# Reshaping a nanobody against a DUF6916 family protein

The target is a protein of the DUF6916 family from Gammaproteobacteria, and the sequence used here may be just one domain of it.

Target sequence: MAELPTHAAFESQLNNTFEVQYDPEKPPEILTLKHISEISSIGGGFAGYGMTFVAPLAEGYLMQKQWPMKNDTLGEFSLFLVPGGPKEDSFEYNATLTFKQS

The binder is a nanobody (VHH) of 126 residues.

Starting design: QVQLVESGGGLVQAGGSLRLSCAASGRTFSINAIGWFRQAPGKEREIVGAIFLYFDGTYYADSVRGRVTISRDYAQNTVYLQMNSLKPEDTAVYYCAADLGERVYFEGREEDYNYWGQGTQVTVSS

A model of the two together, with the target as the first chain:
């Protein structure tokens, strides 16, 4: 289990790219981090935040799954990505991270 | 394991309407898209359209665009194909199919779908 980057680490990569290699024989899907929310309390002793990634609109999209990802600065990790659908020339993916408050 | 059952086929006069149903059971949480296909006598099976189950999106083939609507009932795990302004050329066996792939294509091919229903006959008389 690779450790996830922190909120601050992701925030440092706003507007930068992340790769998802879904098929070793094809170019990776290139996602750009377009939005990251503030950390907020979500009840029950937990906090969380959300991120929105976008990819250029193509002939298809990646299913909802825990995807291995790579970023040149943050290295390799996995995120659960939820397809959010097409928006004009792009396709959105959402990730929500939750964690127990210390 | 996914099972799909089509219903709603039958005989209809040209210009009429018909609604087909595709009831899904089994591991339905794994389904990323439901596609509707048809096969006319002597022809290859072709896509009619698809609905994408994790965001509100549909795809329709040019041959039926403007005449069909795909929708779903979340409570009953059922997808519908509403067909209007039917023509004799729409006569075919109609199939629903489930795509469980890790990459989902908007215009999917027969090979991209993992599970298939038995088919329901639609006959449009002139």
């Amino acid at each position: 289990m690779a450790e996830l980057p922190t909120h601050a680490a992701f925030e440092s990569q706003l507007n930068n790219t992340f790769e998802v290699q879904y098929d070793p024989e094809k170019p990776p899907e290139i996602l750009t981090l377009k939005h990251i929310s503030e950390i907020s309390s979500i009840g029950g002793g937990f906090a969380g935040y959300g991120m929105t990634f976008v990819a250029p609109l193509a002939e298809g999209y990646l299913m909802q799954k825990q995807w291995p990802m790579k970023n040149d600065t943050l290295g390799e990790f996995s995120l659960f990505l939820v397809p959010g659908g097409p928006k004009e020339d792009s396709f959105e993916y959402n990730a929500t991270l939750t964690f127990k408050q210390s | 394991q996914v099972q799909l059952v089509e219903s709603g086929g039958g005989l209809v006069q040209a210009g009429g309407s018909l609604r087909l149903s595709c009831a899904a059971s089994g591991r339905t949480f794994s389904i990323n898209a439901i596609g509707w296909f048809r096969q006319a006598p002597g022809k290859e099976r072709e896509i009619v359209g698809a609905i994408f189950l994790y965001f509100d999106g549909t795809y329709y083939a040019d041959s039926v665009r403007g005449r069909v609507t795909i929708s779903r009932d979340y409570a009953q795990n059922t997808v519908y194909l509403q067909m209007n302004s039917l023509k004799p050329e729409d006569t075919a066996v109609y199939y629903c199919a489930a795509d469980l792939g890790e990459r989902v294509y908007f215009e999917g091919r027969e090979e991209d779908y993992n599970y298939w229903g038995q088919g329901t006959q639609v006959t449009v008389s002139s």

The site on the target centered on a strand running from Gly60 to Met63, with Glu59 and Gln64 in loops at either end. Around it lay Tyr22, Glu29, Lys65, Trp67, Phe91 and the stretch from Pro83 to Pro86. Residues are numbered sequentially along each chain, not by an antibody numbering scheme.

All structures and effects on binding described here came from computation, not experiment. Each design was made from the best design so far and compared with it.

## CDR3 along the target's central strand

Against the target, E102G made for a worse predicted binder. The binder's Glu102 had packed against the target's Met63, Lys65 and Trp67 and formed a salt bridge with Lys65. Glycine kept only the backbone hydrogen bond to Met63, which suggested that the side chain mattered as well as the main chain. The edit was dropped.

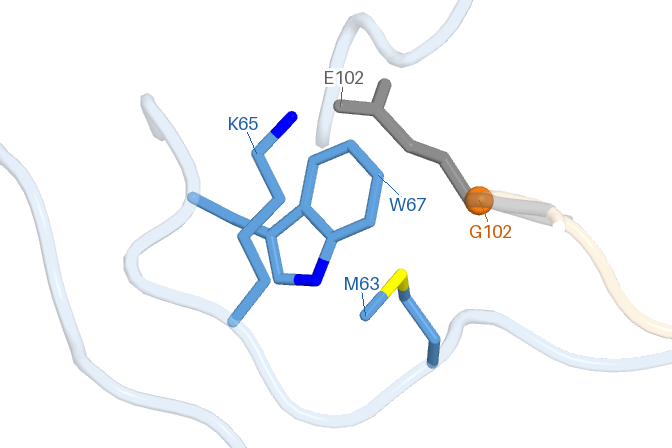
The E102G edit beside target Met63, Lys65 and Trp67, with the old side chain in gray, the new one in orange and target residues in blue. Dashes in these pictures mark polar contacts in a single prediction; the text follows the consensus of the predictions, so the two can differ.

With G101N and Y105P together, the binder was predicted to grip the target better. Binder position 101 only grazed the target's Met63, before and after. Tyr105 had hydrogen-bonded to the target's Lys26 and packed on Glu59, whereas proline merely brushed Glu59 and Gly60. Elsewhere, the binder's Phe106 gained contact with target Ala58, and its Asn32 lost contact with Met63.

Replacing a glycine and adding a proline both restrict a backbone, so the pair may have steadied CDR3, though neither edit could be credited alone. Both were carried forward.

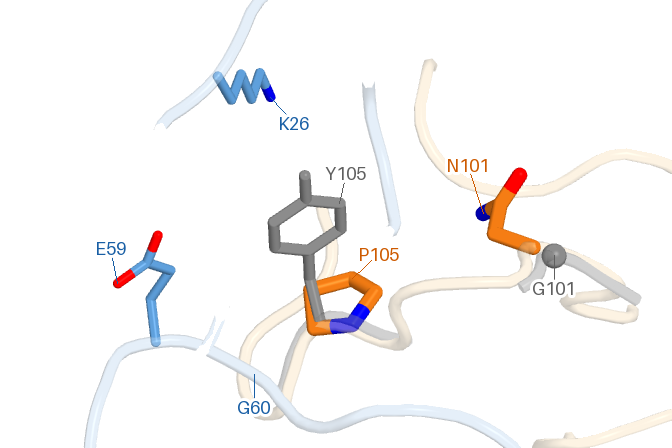
The Y105P and G101N edits, with target Lys26, Glu59 and Gly60.

Computed for F106Y was weaker binding to the target. The binder's Phe106 had rested against the target's Leu57 through Tyr61 and against Phe91. Tyrosine kept most of this, along with the backbone hydrogen bond to Glu59, but lost Leu57. Its hydroxyl found no hydrogen-bond partner on the target and perhaps sat poorly in a largely nonpolar spot. Phenylalanine stayed.

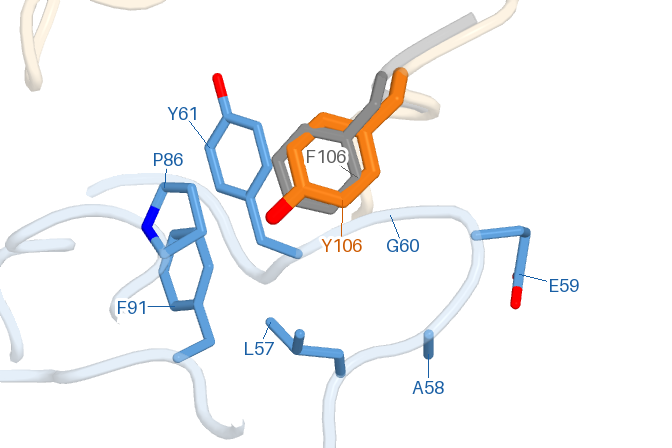
The F106Y edit, with target Leu57 through Tyr61, Pro86 and Phe91.

When R103Y was made, the binder was expected to bind the target better. Its Arg103 had packed on the target's Tyr22 and formed a salt bridge with Glu29. Tyrosine gave up that bridge but kept Tyr22, added packing on Gly60 and Tyr61, and hydrogen-bonded to the backbone of Gly60. A flat ring fitted against the strand was apparently worth more than a charge pair on a flexible side chain. This became the best design so far.

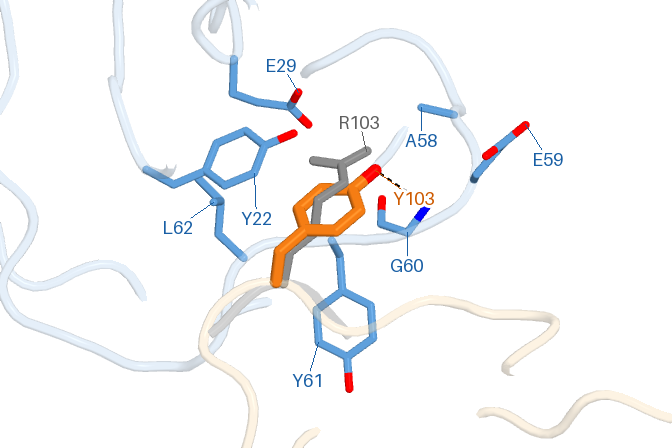
The R103Y edit, with target Tyr22, Glu29 and Ala58 through Leu62.

With N101E in place, the target was held more weakly in the model. Asparagine and glutamate at this binder position both made only marginal contact with the target's Met63, so the contacts did not explain the loss. Asn101 was retained.

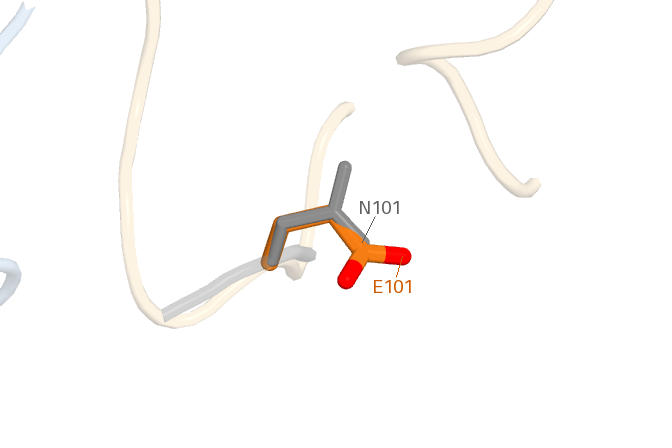
The N101E edit, with no target residue close enough to be drawn.

F106Y, tried now alongside the binder's Tyr103, made for a worse predicted binder. Tyrosine preserved the backbone bond to target Glu59 and the packing on Glu59, Gly60, Tyr61 and Phe91, but lost Ala58. In both backgrounds, then, the added hydroxyl cost a contact at the rim of this patch and brought no new bond. It was again set aside.

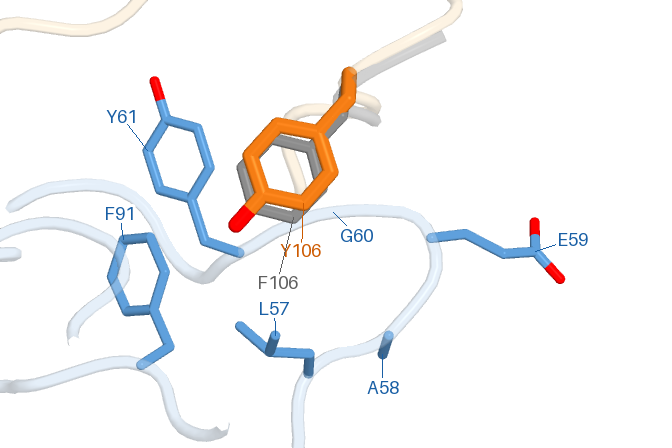
The F106Y edit, with target Leu57 through Tyr61 and Phe91.

## The faces around target Tyr61 and Met63

With N32M and F106L, the binder's modelled grip on the target was far worse. In CDR1, Asn32 was back against the target's Met63 in the best design so far, and methionine made the same contact. Leu106 held on to the target's Glu59 and Tyr61 but lost Ala58, Gly60 and Phe91. The missing ring was a plausible cause, although the two edits could not be separated. Neither was kept.

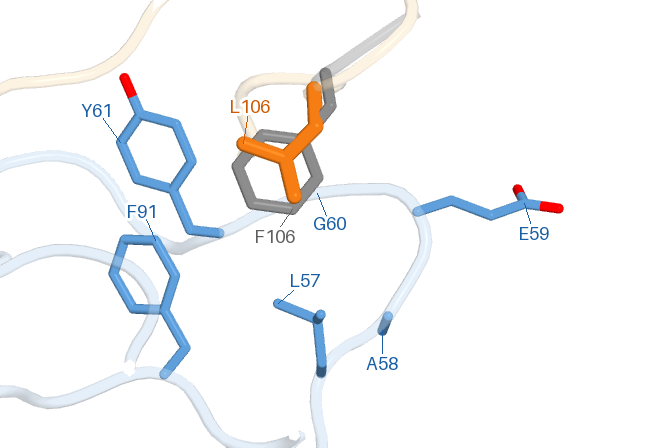
The F106L edit, with target Leu57 through Tyr61 and Phe91.

The pair E102L and V104L was computed to bind much more weakly. The binder's Leu102 still packed on the target's Met63, Lys65 and Trp67, but could not form the salt bridge. Leu104 kept valine's backbone bond and packing with target Tyr61 and also reached Met63. The lost charge may have hurt, as may the loss of a beta-branched residue well suited to strand pairing. Both edits were discarded.

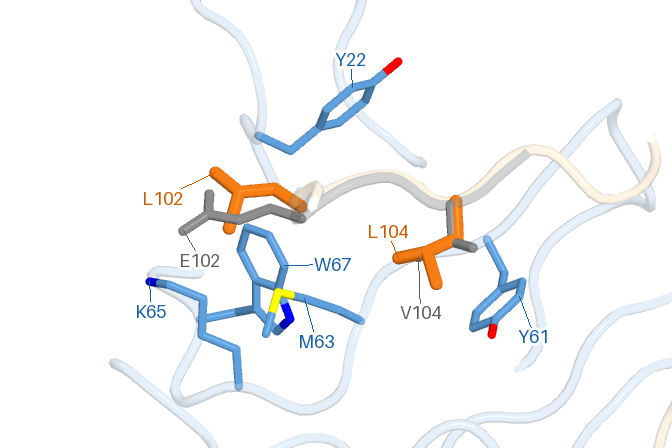
The E102L and V104L edits, with target Tyr22, Tyr61, Met63, Lys65 and Trp67.

When F52S and E107P were made, the binder was predicted to bind far worse. In CDR2, Phe52 had packed on the target's Tyr61, and serine offered a hydrogen bond instead. The binder's Glu107 had only skimmed target Glu59, and proline made no lasting contact.

The effects spread further. The binder's Phe106 lost its packing on target Glu59, Gly60 and Phe91, while its Tyr54 gained Met63 and Pro83 and its Val104 gained Met63. Removing a ring, or placing a proline next to Phe106, could each have shifted the fit. The pair was not carried forward.

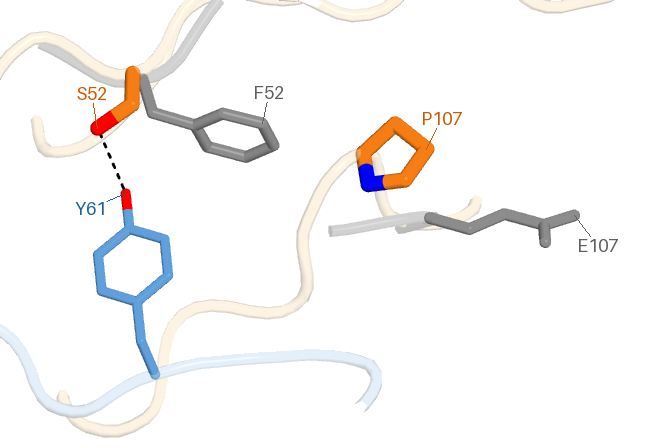
The F52S and E107P edits, with target Tyr61.

Under F106T, the target was expected to be held more weakly. Threonine added a hydrogen bond to the backbone of the target's Glu59 and still packed on Glu59, Gly60 and Tyr61, but it no longer reached Ala58 or Phe91. The new polar bond seemingly did not repay the lost nonpolar surface, and the binder kept Phe106.

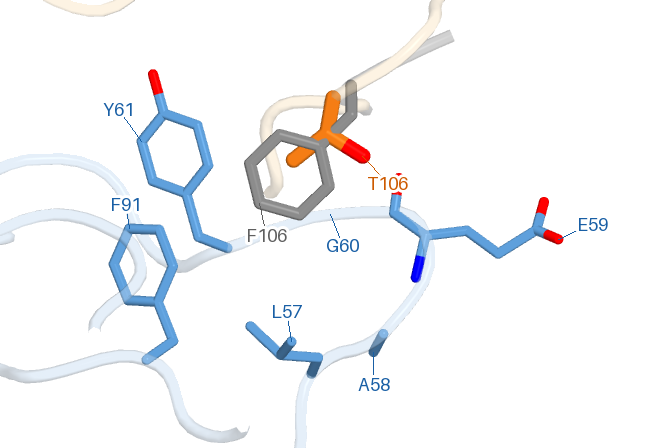
The F106T edit, with target Leu57 through Tyr61 and Phe91.

Against the target, N32I made for a much worse binder in the prediction. Isoleucine kept the contact that the binder's Asn32 had with target Met63 and added packing on Tyr61, so the contacts did not account for the drop. Methionine here had also been part of a much weaker design, hinting that a larger hydrophobic side chain was unwelcome. Asn32 stayed.

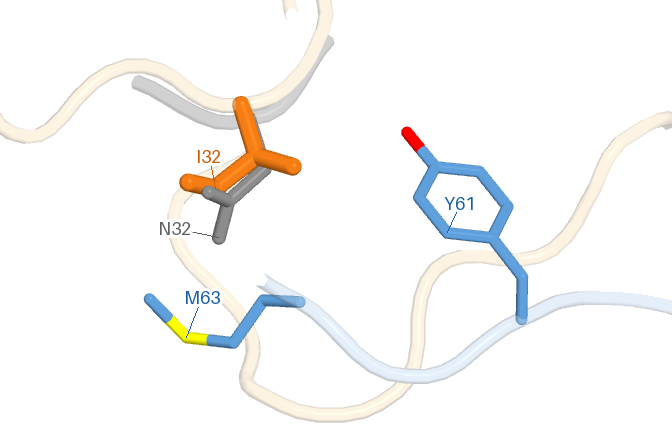
The N32I edit, with target Tyr61 and Met63.

With F106V, the binder was computed to grip the target worse. Valine kept the backbone bond to the target's Glu59 but packed on that residue alone, giving up Ala58, Gly60, Tyr61 and Phe91. The binder's Val104 picked up target Met63. Being hydrophobic was evidently not enough at position 106, which seemed to need the reach of a ring. The edit was dropped.

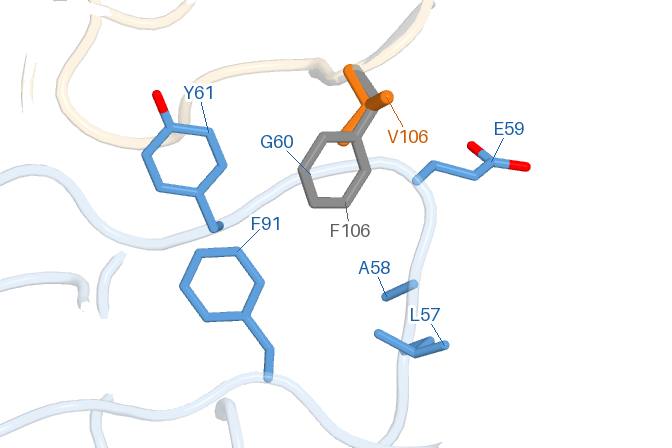
The F106V edit, with target Leu57 through Tyr61 and Phe91.

For E102W, the calculation gave weaker binding. Tryptophan preserved the backbone bond to the target's Met63 and the packing on Met63, Lys65 and Trp67, and the binder's Val104 gained Met63 here too. What disappeared was the salt bridge with Lys65. Glycine, leucine and tryptophan differ greatly in size, yet all lacked that bridge and all appeared in weaker designs, pointing to charge as the useful feature. Glu102 was retained.

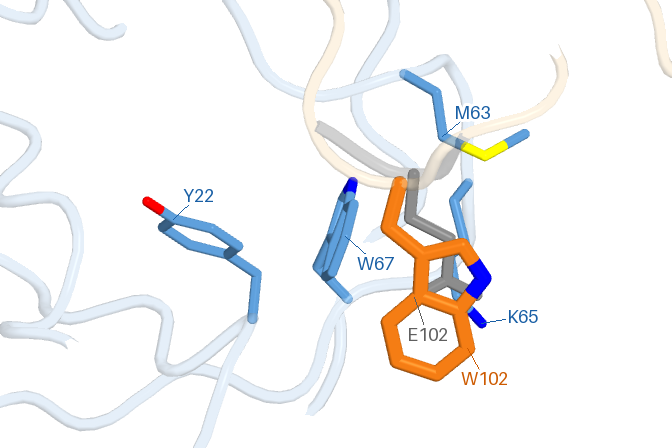
The E102W edit, with target Tyr22, Met63, Lys65 and Trp67.

When N101G and P105S were made, the binder was expected to bind worse. The contacts offered no explanation, since binder position 101 still grazed the target's Met63 and position 105 still brushed Glu59 and Gly60. Both edits would give the backbone more freedom, in keeping with the idea that Asn101 and Pro105 together steadied the loop. Those two residues remained.

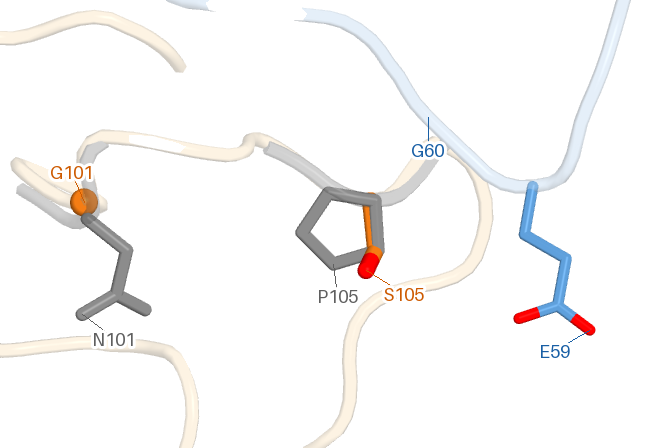
The P105S and N101G edits, with target Glu59 and Gly60.

## CDR2 and the surface around target Pro83

With Y54D adopted, the target was predicted to be held more tightly. By this stage the binder's Tyr54 made only glancing contact with the target's Gln64 and Pro83. Aspartate hydrogen-bonded to the backbone of Gln64 and packed on Pro83. A short hydrogen-bond acceptor seemed to fit where a bulky ring had found little to rest on. This became the best design so far.

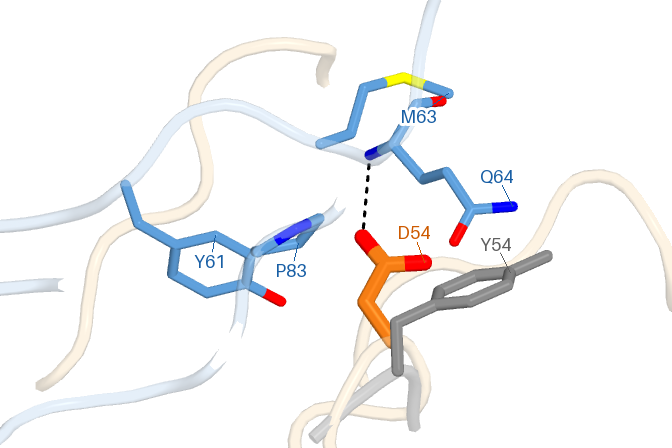
The Y54D edit, with target Tyr61, Met63, Gln64 and Pro83.

F55L with F106N made for a far worse modelled binder. The binder's Phe55 had covered the target's Tyr61, Phe91 and Pro83 through Pro86, and leucine lost Gly84, Gly85 and Pro86. Asn106 added a hydrogen bond to the backbone of target Ala58 and kept the backbone bond to Glu59, but packed only on Glu59. The binder's Asp54 also slipped off Pro83. Losing both rings probably stripped away much of the nonpolar contact, though the share of each was unknown. Neither edit was kept.

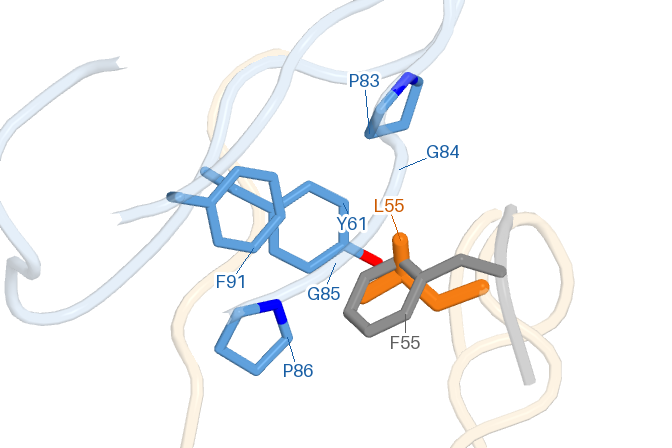
The F55L edit, with target Tyr61, Pro83 through Pro86 and Phe91.

With F55K, the binder's predicted grip was much worse. Lysine still touched the target's Tyr61 and Phe91 but lost the whole stretch from Pro83 to Pro86. The binder's Asp54 gained a hydrogen bond to Tyr61 and lost its packing on Pro83. Glycines and prolines offer a shallow surface that a flat ring can cover, and a slender, charged chain was probably a poor match for it. Phe55 stayed.

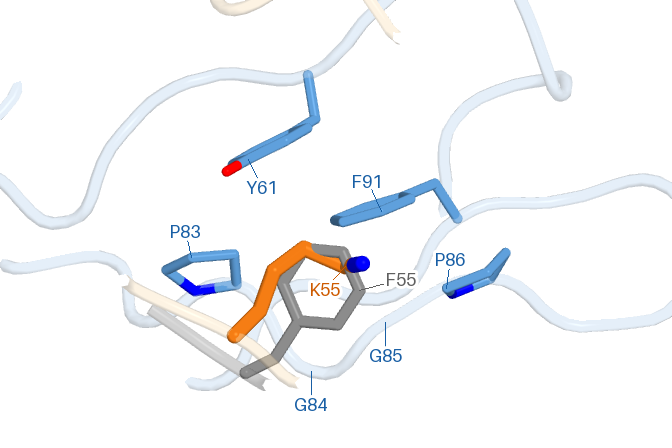
The F55K edit, with target Tyr61, Pro83 through Pro86 and Phe91.

## The interface as a whole

The best design overall carried Y54D, G101N, R103Y and Y105P. It was predicted to bind far better than the starting design, and its interface was modelled with confidence.

Final design: QVQLVESGGGLVQAGGSLRLSCAASGRTFSINAIGWFRQAPGKEREIVGAIFLDFDGTYYADSVRGRVTISRDYAQNTVYLQMNSLKPEDTAVYYCAADLNEYVPFEGREEDYNYWGQGTQVTVSS

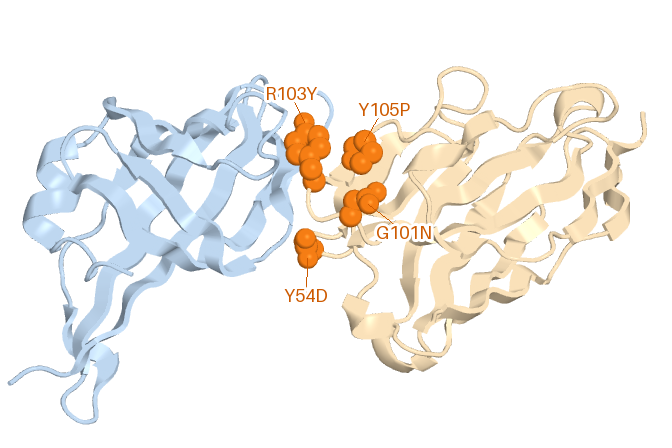
The whole final complex, with the target in pale blue, the binder in pale orange and the side chains that differ from the start as orange spheres.

The predictions favored a binder whose CDR3 paired with the target's central strand, through backbone hydrogen bonds from positions 102, 104 and 106 to Met63, Tyr61 and Glu59. On that frame, they favored glutamate at 102 to meet target Lys65, tyrosine at 103 to lie against Tyr22, Gly60 and Tyr61, and phenylalanine at 106 to span from Ala58 to Phe91. In CDR2, they favored a short aspartate at 54 to bond with the backbone of target Gln64, and phenylalanine at 55 to cover Pro83 through Pro86.

Asn101 and Pro105 were favored as a pair, perhaps for loop shape more than contact. The binder's Phe52 and Val104, both against target Tyr61, looked worth keeping, although each was changed only alongside another edit.

The predictions argued against removing the charge at binder position 102, shrinking or adding polarity to the phenylalanines at 55 and 106, and putting glutamate at 101 or isoleucine at 32. An extra hydrogen bond or contact did not reliably improve predicted binding, least of all when it came at the cost of a well-seated aromatic ring.